Client: What is the target, and where is its site?

Consultant: It is a DUF2203 family protein from Chloroflexota, possibly just one domain. The site spans helices, strands and a loop near the C-terminus. Every structure and binding outcome here is computed, not measured.

Client: The target sequence is: MMESDQFTLDEANALVPWLAETFRKLELVRQEYVTLQERISDLAKRSGSDDETAQLAASAELLARQIEEAVEDILDRGIIVRDVAIGLVDFPSQREGREVYLCWIGGEERIDFWHETNRGFSHRERL

The starting antibody Fv, numbered sequentially along each chain, is: VH: DVQLQESGPSLVKPSQTLSLTCSVTGDSITSGGWSWIRKFPGNRLEYMGYVNSADNTYYNPSLKSRISITRDTSKNQYYLDLNSVTTEDTATYYCANLLLEYWGQGTLVTVSA VL: DIVLTQSPATLSVTPGNSVSLSCRASQSILNSLHWYQQKSHESPRLLIKYASTLESGIPSRFSGSGSGTDFTLSINSVETEDFGMYFCQQSFALPKTFGGGTKLEIK

Predicted complex (target, then binder):
């Protein structure tokens, strides 16, 4: 994490397209992971192929790592992830000389809201 | 400081639409996000979906296209509509904020002929 | 959907004793696991967020631990007001999902 890990509004907004794509890809990979796990479970119930089960399990492990890496990539940029499922993040920022969070949630085209560091999404205010 | 209160019918007939209102006090719903959850007999909880400040919605695929969540910021209320109900939709329905930190008291809805 | 499996289904305890409740996720959910208490005729009450962070106003006898797939809620010196249902809930993926619950009851 960078020293001073603070964003200007312009810097944070420049990342919004990347965030939206990252959460979209995360959900797609997660859905594929669930499908593989269901397939593995079904094969285990039949006196099934140990080789096929092992191949599917290896594939599922790769997908699990991709899911974790996507979240870590967001964190490594200094962005706080508040809720992975809904794509809720906070960008550390400054407003009128004090630390605040710029707030973005999946589906928003840009960052239009902020809140105090001791507040959250429900108390966000328009910029 | 935020309070949520569910309201609506306690009895709905099969094939009808279940319509519930969540009234929010202590804050404006304009900037937030708002969820519906239900609890079936036997203590199974199901996340139904949300609506947020951009009017974006999420609906649990288990509800297929039967669900709609909308809001009216002038009344500080948001709504659940669940179409084509069956007896399997009998549950206690809760409204809650997006992060599930504040919950309403819940309202039992029975679906029965 | 991410399945959360809670055990035991029922836990009987004498007030003053300590207990631990288990929640296991069907895949890694990192620390996106939250714990709720629900007493009869009440709504769920958030106790622990993000595996280990105590919600404001919750007694310090409650604590949470774990990450990835295995999570624990601990209650040190159970009090009579602690009896009721306990649910875990994940916020890693949509739909958000809940465990089946553990009933904490007086022995």

Briefly: light A93->W and predicted binding?

Consultant: Impairs it greatly. Alanine in this CDR-L3 position touches target R30. Tryptophan keeps that and reaches I67, while light Q27 gains a hydrogen bond to Y33. Those contacts don't explain the drop.

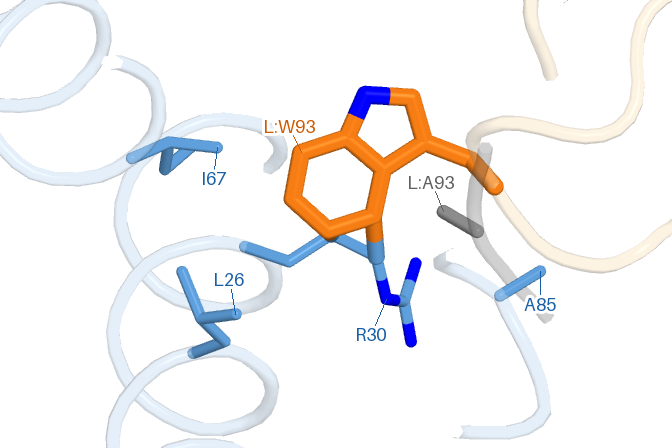
Light A93->W near target R30 and I67, with the old side chain gray, the new orange and target residues blue. Each close-up shows one of several predicted models, with close polar atoms joined by dashes; the text counts only contacts that most of the models share.

Client: Does heavy N97->F / light L94->V push the predicted affinity up or down?

Consultant: Down. In CDR-H3, phenylalanine lies against target S122, which asparagine only grazed. But the shorter valine loses leucine's contact with I86, most of its contact with A85, and a backbone hydrogen bond to R30. Either mutation could be responsible.

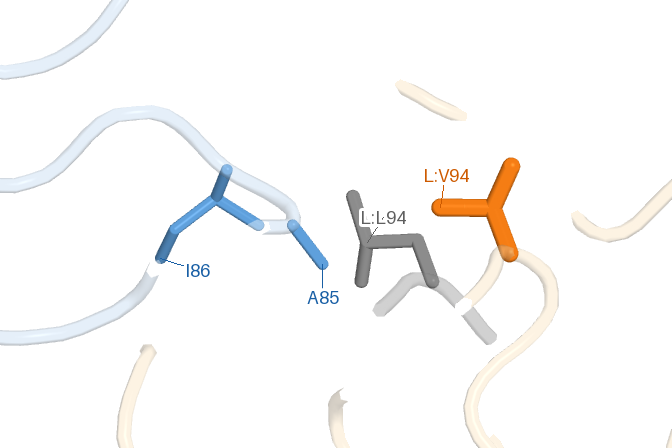
Light L94->V near target A85 and I86.

Client: Could heavy I29->D cost the binder some of its grip?

Consultant: No, the modelled grip tightens. Isoleucine in this CDR-H1 position made no lasting contact. Aspartate rests against target R124 and hydrogen-bonds to its backbone, so a polar group seems useful beside this loop. This becomes the best design so far.

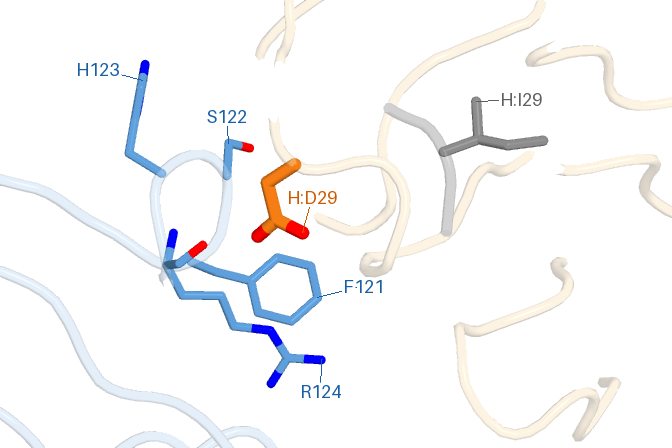
Heavy I29->D near target H123 and R124, with the old binder laid onto the new pose.

Client: How does heavy D29->I / light K96->Y look for binding?

Consultant: Very poor; predicted binding deteriorates sharply. Position 29 loses target R124, and tyrosine in CDR-L3 replaces lysine's salt bridge to D83 with a hydrogen bond. The binder shifts, gaining heavy-chain contacts with H123 but losing light S91's backbone bonds to V84 and A85.

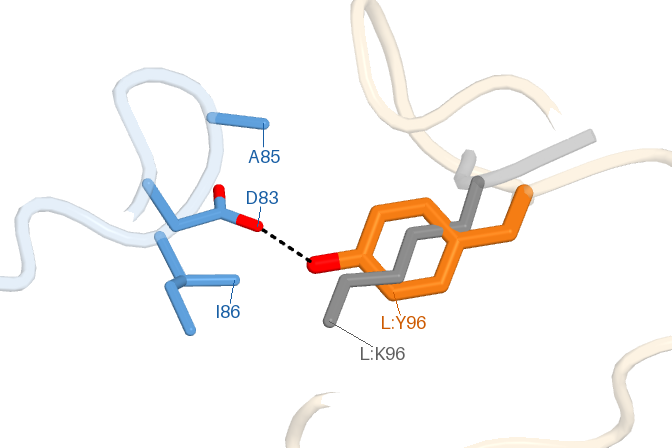
Light K96->Y near target D83, A85 and I86.

Client: Briefly: light L30->N / F92->L?

Consultant: Impairs predicted binding. In CDR-L1, asparagine scarcely reaches target V71, where leucine sat. In CDR-L3, the new leucine keeps V84 and the backbone bond to A85 but loses I67. Thinner hydrophobic contact may outweigh the heavy chain's gains at S122 and R124.

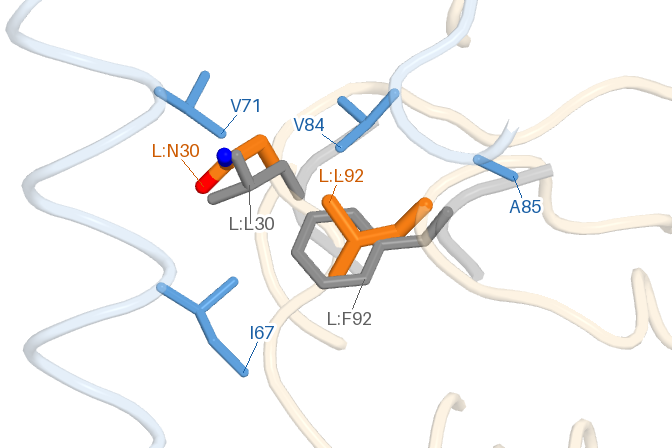
Light L30->N / F92->L near target I67, V71, V84 and A85.

Client: I'd welcome your opinion on whether heavy W34->V pushes affinity up or down.

Consultant: Neither direction, the prediction suggests. This CDR-H1 position makes no consistent contact with the target as either residue, so we keep tryptophan.

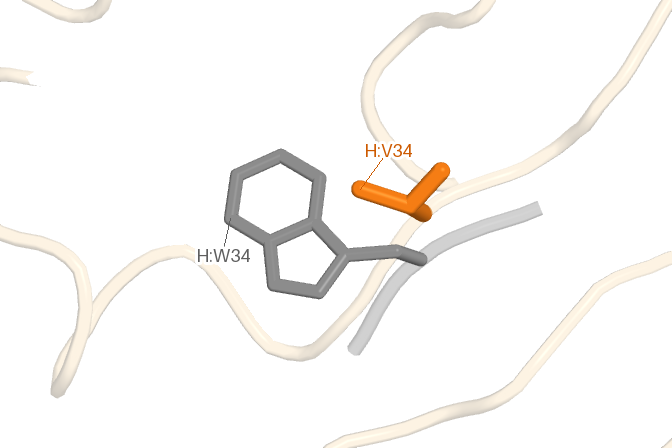
Heavy W34->V, with no target residue close enough to draw.

Client: Could light K96->Y alone cost some grip?

Consultant: Yes, the modelled grip loosens. Tyrosine hydrogen-bonds to target D83 but cannot pair with its charge, and it loses lysine's contact with A85. The binder shifts again, giving up light S91's backbone bonds and light L30's hold on V71. New light-chain contacts with V34, Q37 and E38 apparently don't compensate.

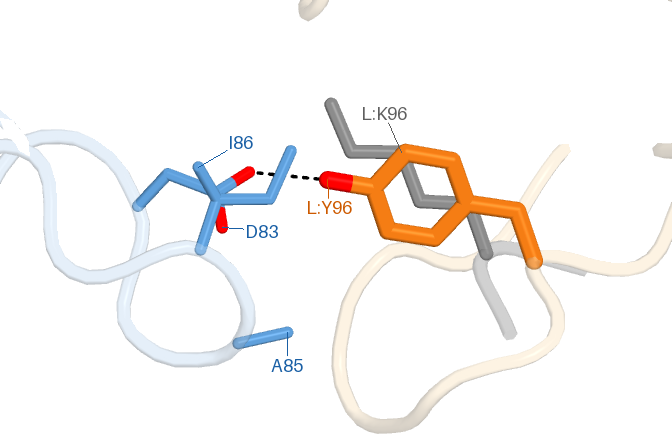
Light K96->Y near target D83, A85 and I86.

Client: How does light L94->V look by itself?

Consultant: Very poor; predicted binding falls steeply. Leucine lay against target A85, with its backbone bonded to R30. With valine, no reliable binding arrangement emerges, so there are no new contacts to read. Its shorter side chain, branching close to the backbone, may fit this loop badly.

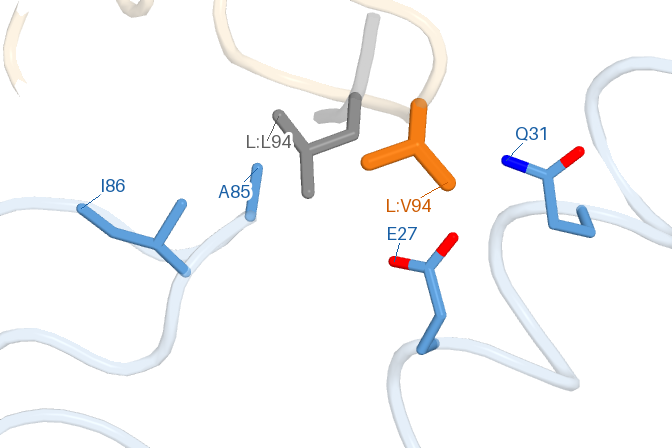
Light L94->V near target A85 and I86.

Client: Briefly: heavy D29->N / N52->L?

Consultant: Improves predicted binding. Position 29 gives up its hydrogen bond to target R124, now only brushing it. In CDR-H2, position 52 trades a hydrogen bond to G106's backbone for leucine's contact with I105 and F121. Covering those hydrophobic side chains plausibly helps, though the mutations come together. The pair is carried forward.

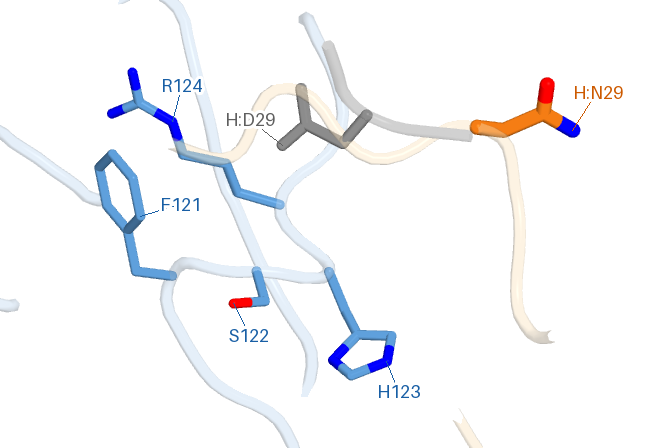
Heavy D29->N near target H123 and R124.

Client: Does light L30->E move affinity up or down?

Consultant: Neither, as modelled. Leucine touched target E68 and V71. Glutamate still reaches V71 but puts a negative charge near E68, while heavy N56 gains a hydrogen bond to G106's backbone. The effects may cancel, and leucine stays.

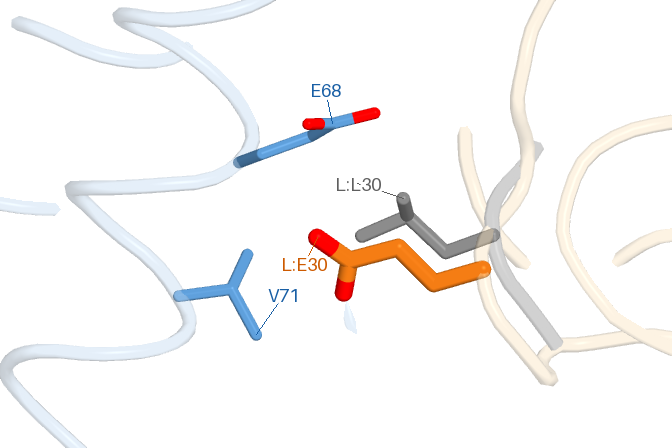
Light L30->E near target E68 and V71.

Client: Could heavy G33->V weaken the grip?

Consultant: No, the predicted grip stays much as before. Valine in CDR-H1 meets target F121, which glycine hardly reached. However, heavy S31 loses F113, heavy L52 loses I105, and heavy N97 loses its hydrogen bond to S122. It looks like an even trade, so glycine remains.

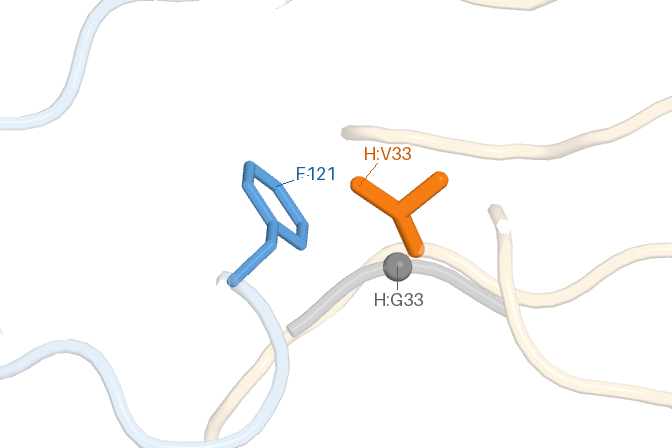
Heavy G33->V near target F121.

Client: How does heavy S31->G / light L94->F look?

Consultant: Poor; computed binding deteriorates. Glycine in CDR-H1 keeps the backbone bond to target R124 but loses F113. Phenylalanine touches A85 and I86 as leucine did, and light F92 gains a backbone bond to R30, yet heavy Y50 comes off I86. The lost packing may matter, but neither mutation can be singled out.

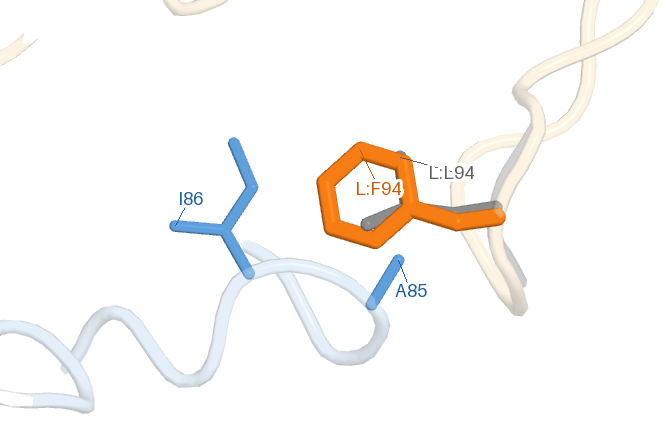
Light L94->F near target A85 and I86.

Client: Briefly: light N31->K / F92->A?

Consultant: Improves predicted binding. Position 31, in CDR-L1, stays clear of the target either way. Alanine gives up phenylalanine's packing with I67 and V84 and its backbone bond to A85, while light Q27 and S28 gain hydrogen bonds to R30. Removing the ring may let CDR-L1 settle differently, but lysine could contribute too. This is now the best design so far.

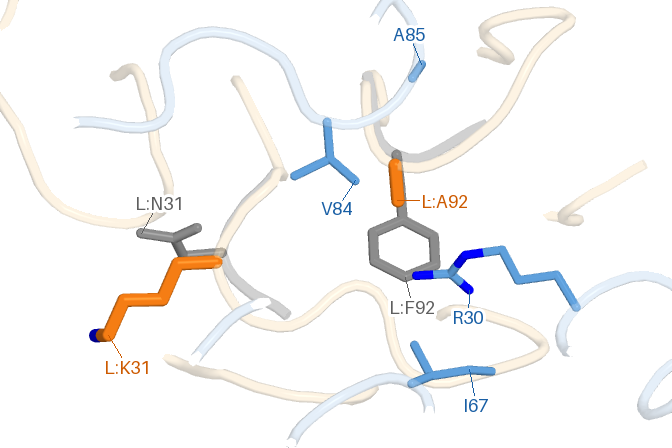
Light F92->A / N31->K near target R30, I67, V84 and A85.

Client: Your opinion on heavy N29->D / G33->H: up or down?

Consultant: Neither direction, the prediction indicates. In the best design so far, N29 hydrogen-bonds to the backbone of target H123 and R124. Aspartate loses both bonds, and heavy D27 loses its salt bridge to R119. Histidine adds contact with F121, with no net gain.

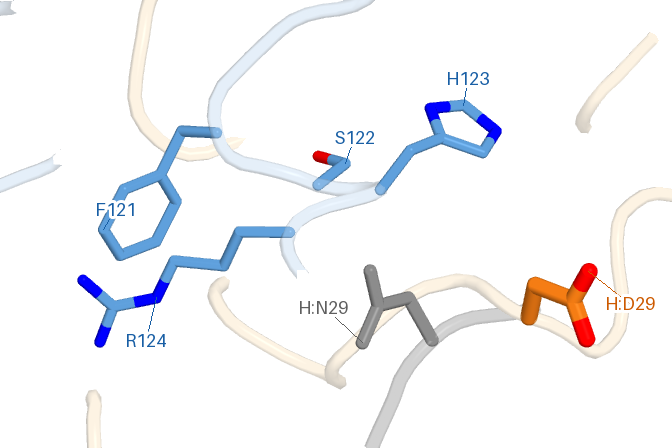
Heavy N29->D near target F121, S122, H123 and R124.

Client: Could heavy G33->H / W34->V cost any grip?

Consultant: No, the modelled grip holds about level. Histidine again reaches target F121, position 34 stays out of contact, and heavy S31 gains a backbone bond to S122. Extra bulk at 33 seems tolerated but unrewarded, and neither mutation is kept.

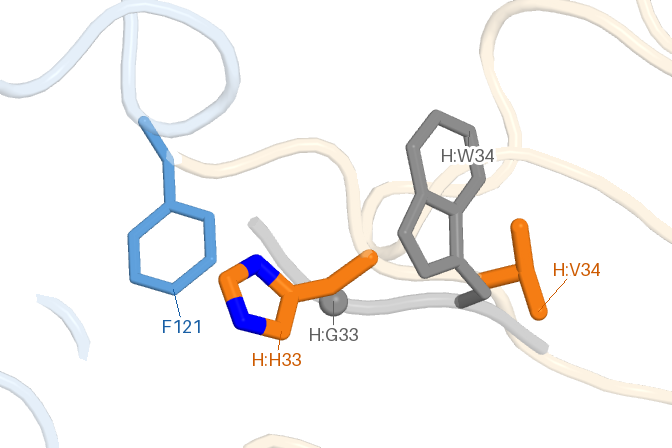
Heavy G33->H / W34->V near target F121.

Client: How does heavy N29->D look alone?

Consultant: Unremarkable, with predicted binding about unchanged. Aspartate loses asparagine's bonds to the backbone of target H123 and R124, and heavy D27 loses its salt bridge to R119 and hydrogen bond to H123. The contacts don't explain why that costs so little. Since either residue serves, the earlier paired gain probably owes more to heavy L52.

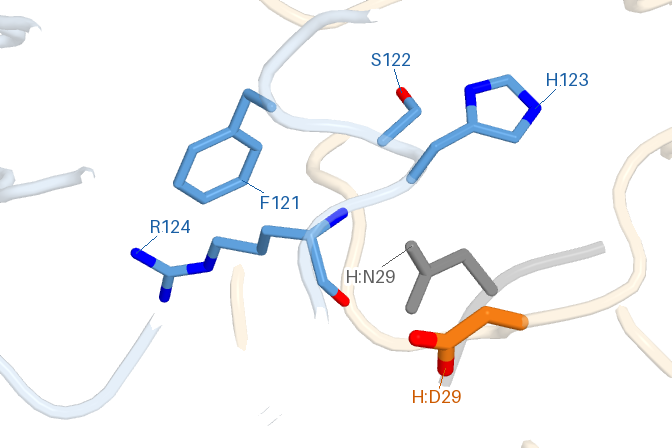
Heavy N29->D near target S122, H123 and R124.

Client: Which design is best overall?

Consultant: The one carrying heavy I29->N / N52->L and light N31->K / F92->A. It is predicted to bind far better than the start, with a confidently modelled interface.

Its sequence is: VH: DVQLQESGPSLVKPSQTLSLTCSVTGDSNTSGGWSWIRKFPGNRLEYMGYVLSADNTYYNPSLKSRISITRDTSKNQYYLDLNSVTTEDTATYYCANLLLEYWGQGTLVTVSA VL: DIVLTQSPATLSVTPGNSVSLSCRASQSILKSLHWYQQKSHESPRLLIKYASTLESGIPSRFSGSGSGTDFTLSINSVETEDFGMYFCQQSAALPKTFGGGTKLEIK

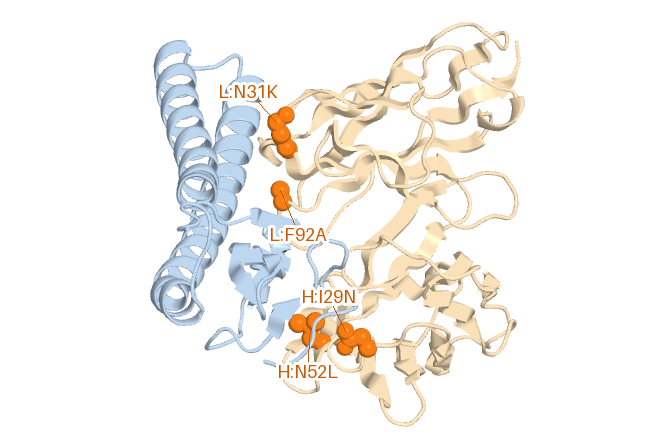
The whole final complex, with the target pale blue, the binder pale orange and side chains that differ from the start as orange spheres.

Client: So what does this target want from a binder?

Consultant: The predictions favor a positive charge at light 96 facing target D83, and leucine at light 94 against A85 and I86. Beside them, light S91 bonds to the backbone of V84 and A85. Heavy Y50, L98 and L99 extend the packing over I86, F121 and L88, and leucine at heavy 52 appears to suit I105 and F121.

At the edges, they favor asparagine or aspartate at heavy 29 near target H123 and R124. They also favor alanine at light 92 together with lysine at light 31, a pairing in which CDR-L1 hydrogen-bonds to R30.

They disfavor tryptophan at light 93, valine at light 94 and tyrosine at light 96. Bulk at heavy 33 and glutamate at light 30 bring no predicted benefit.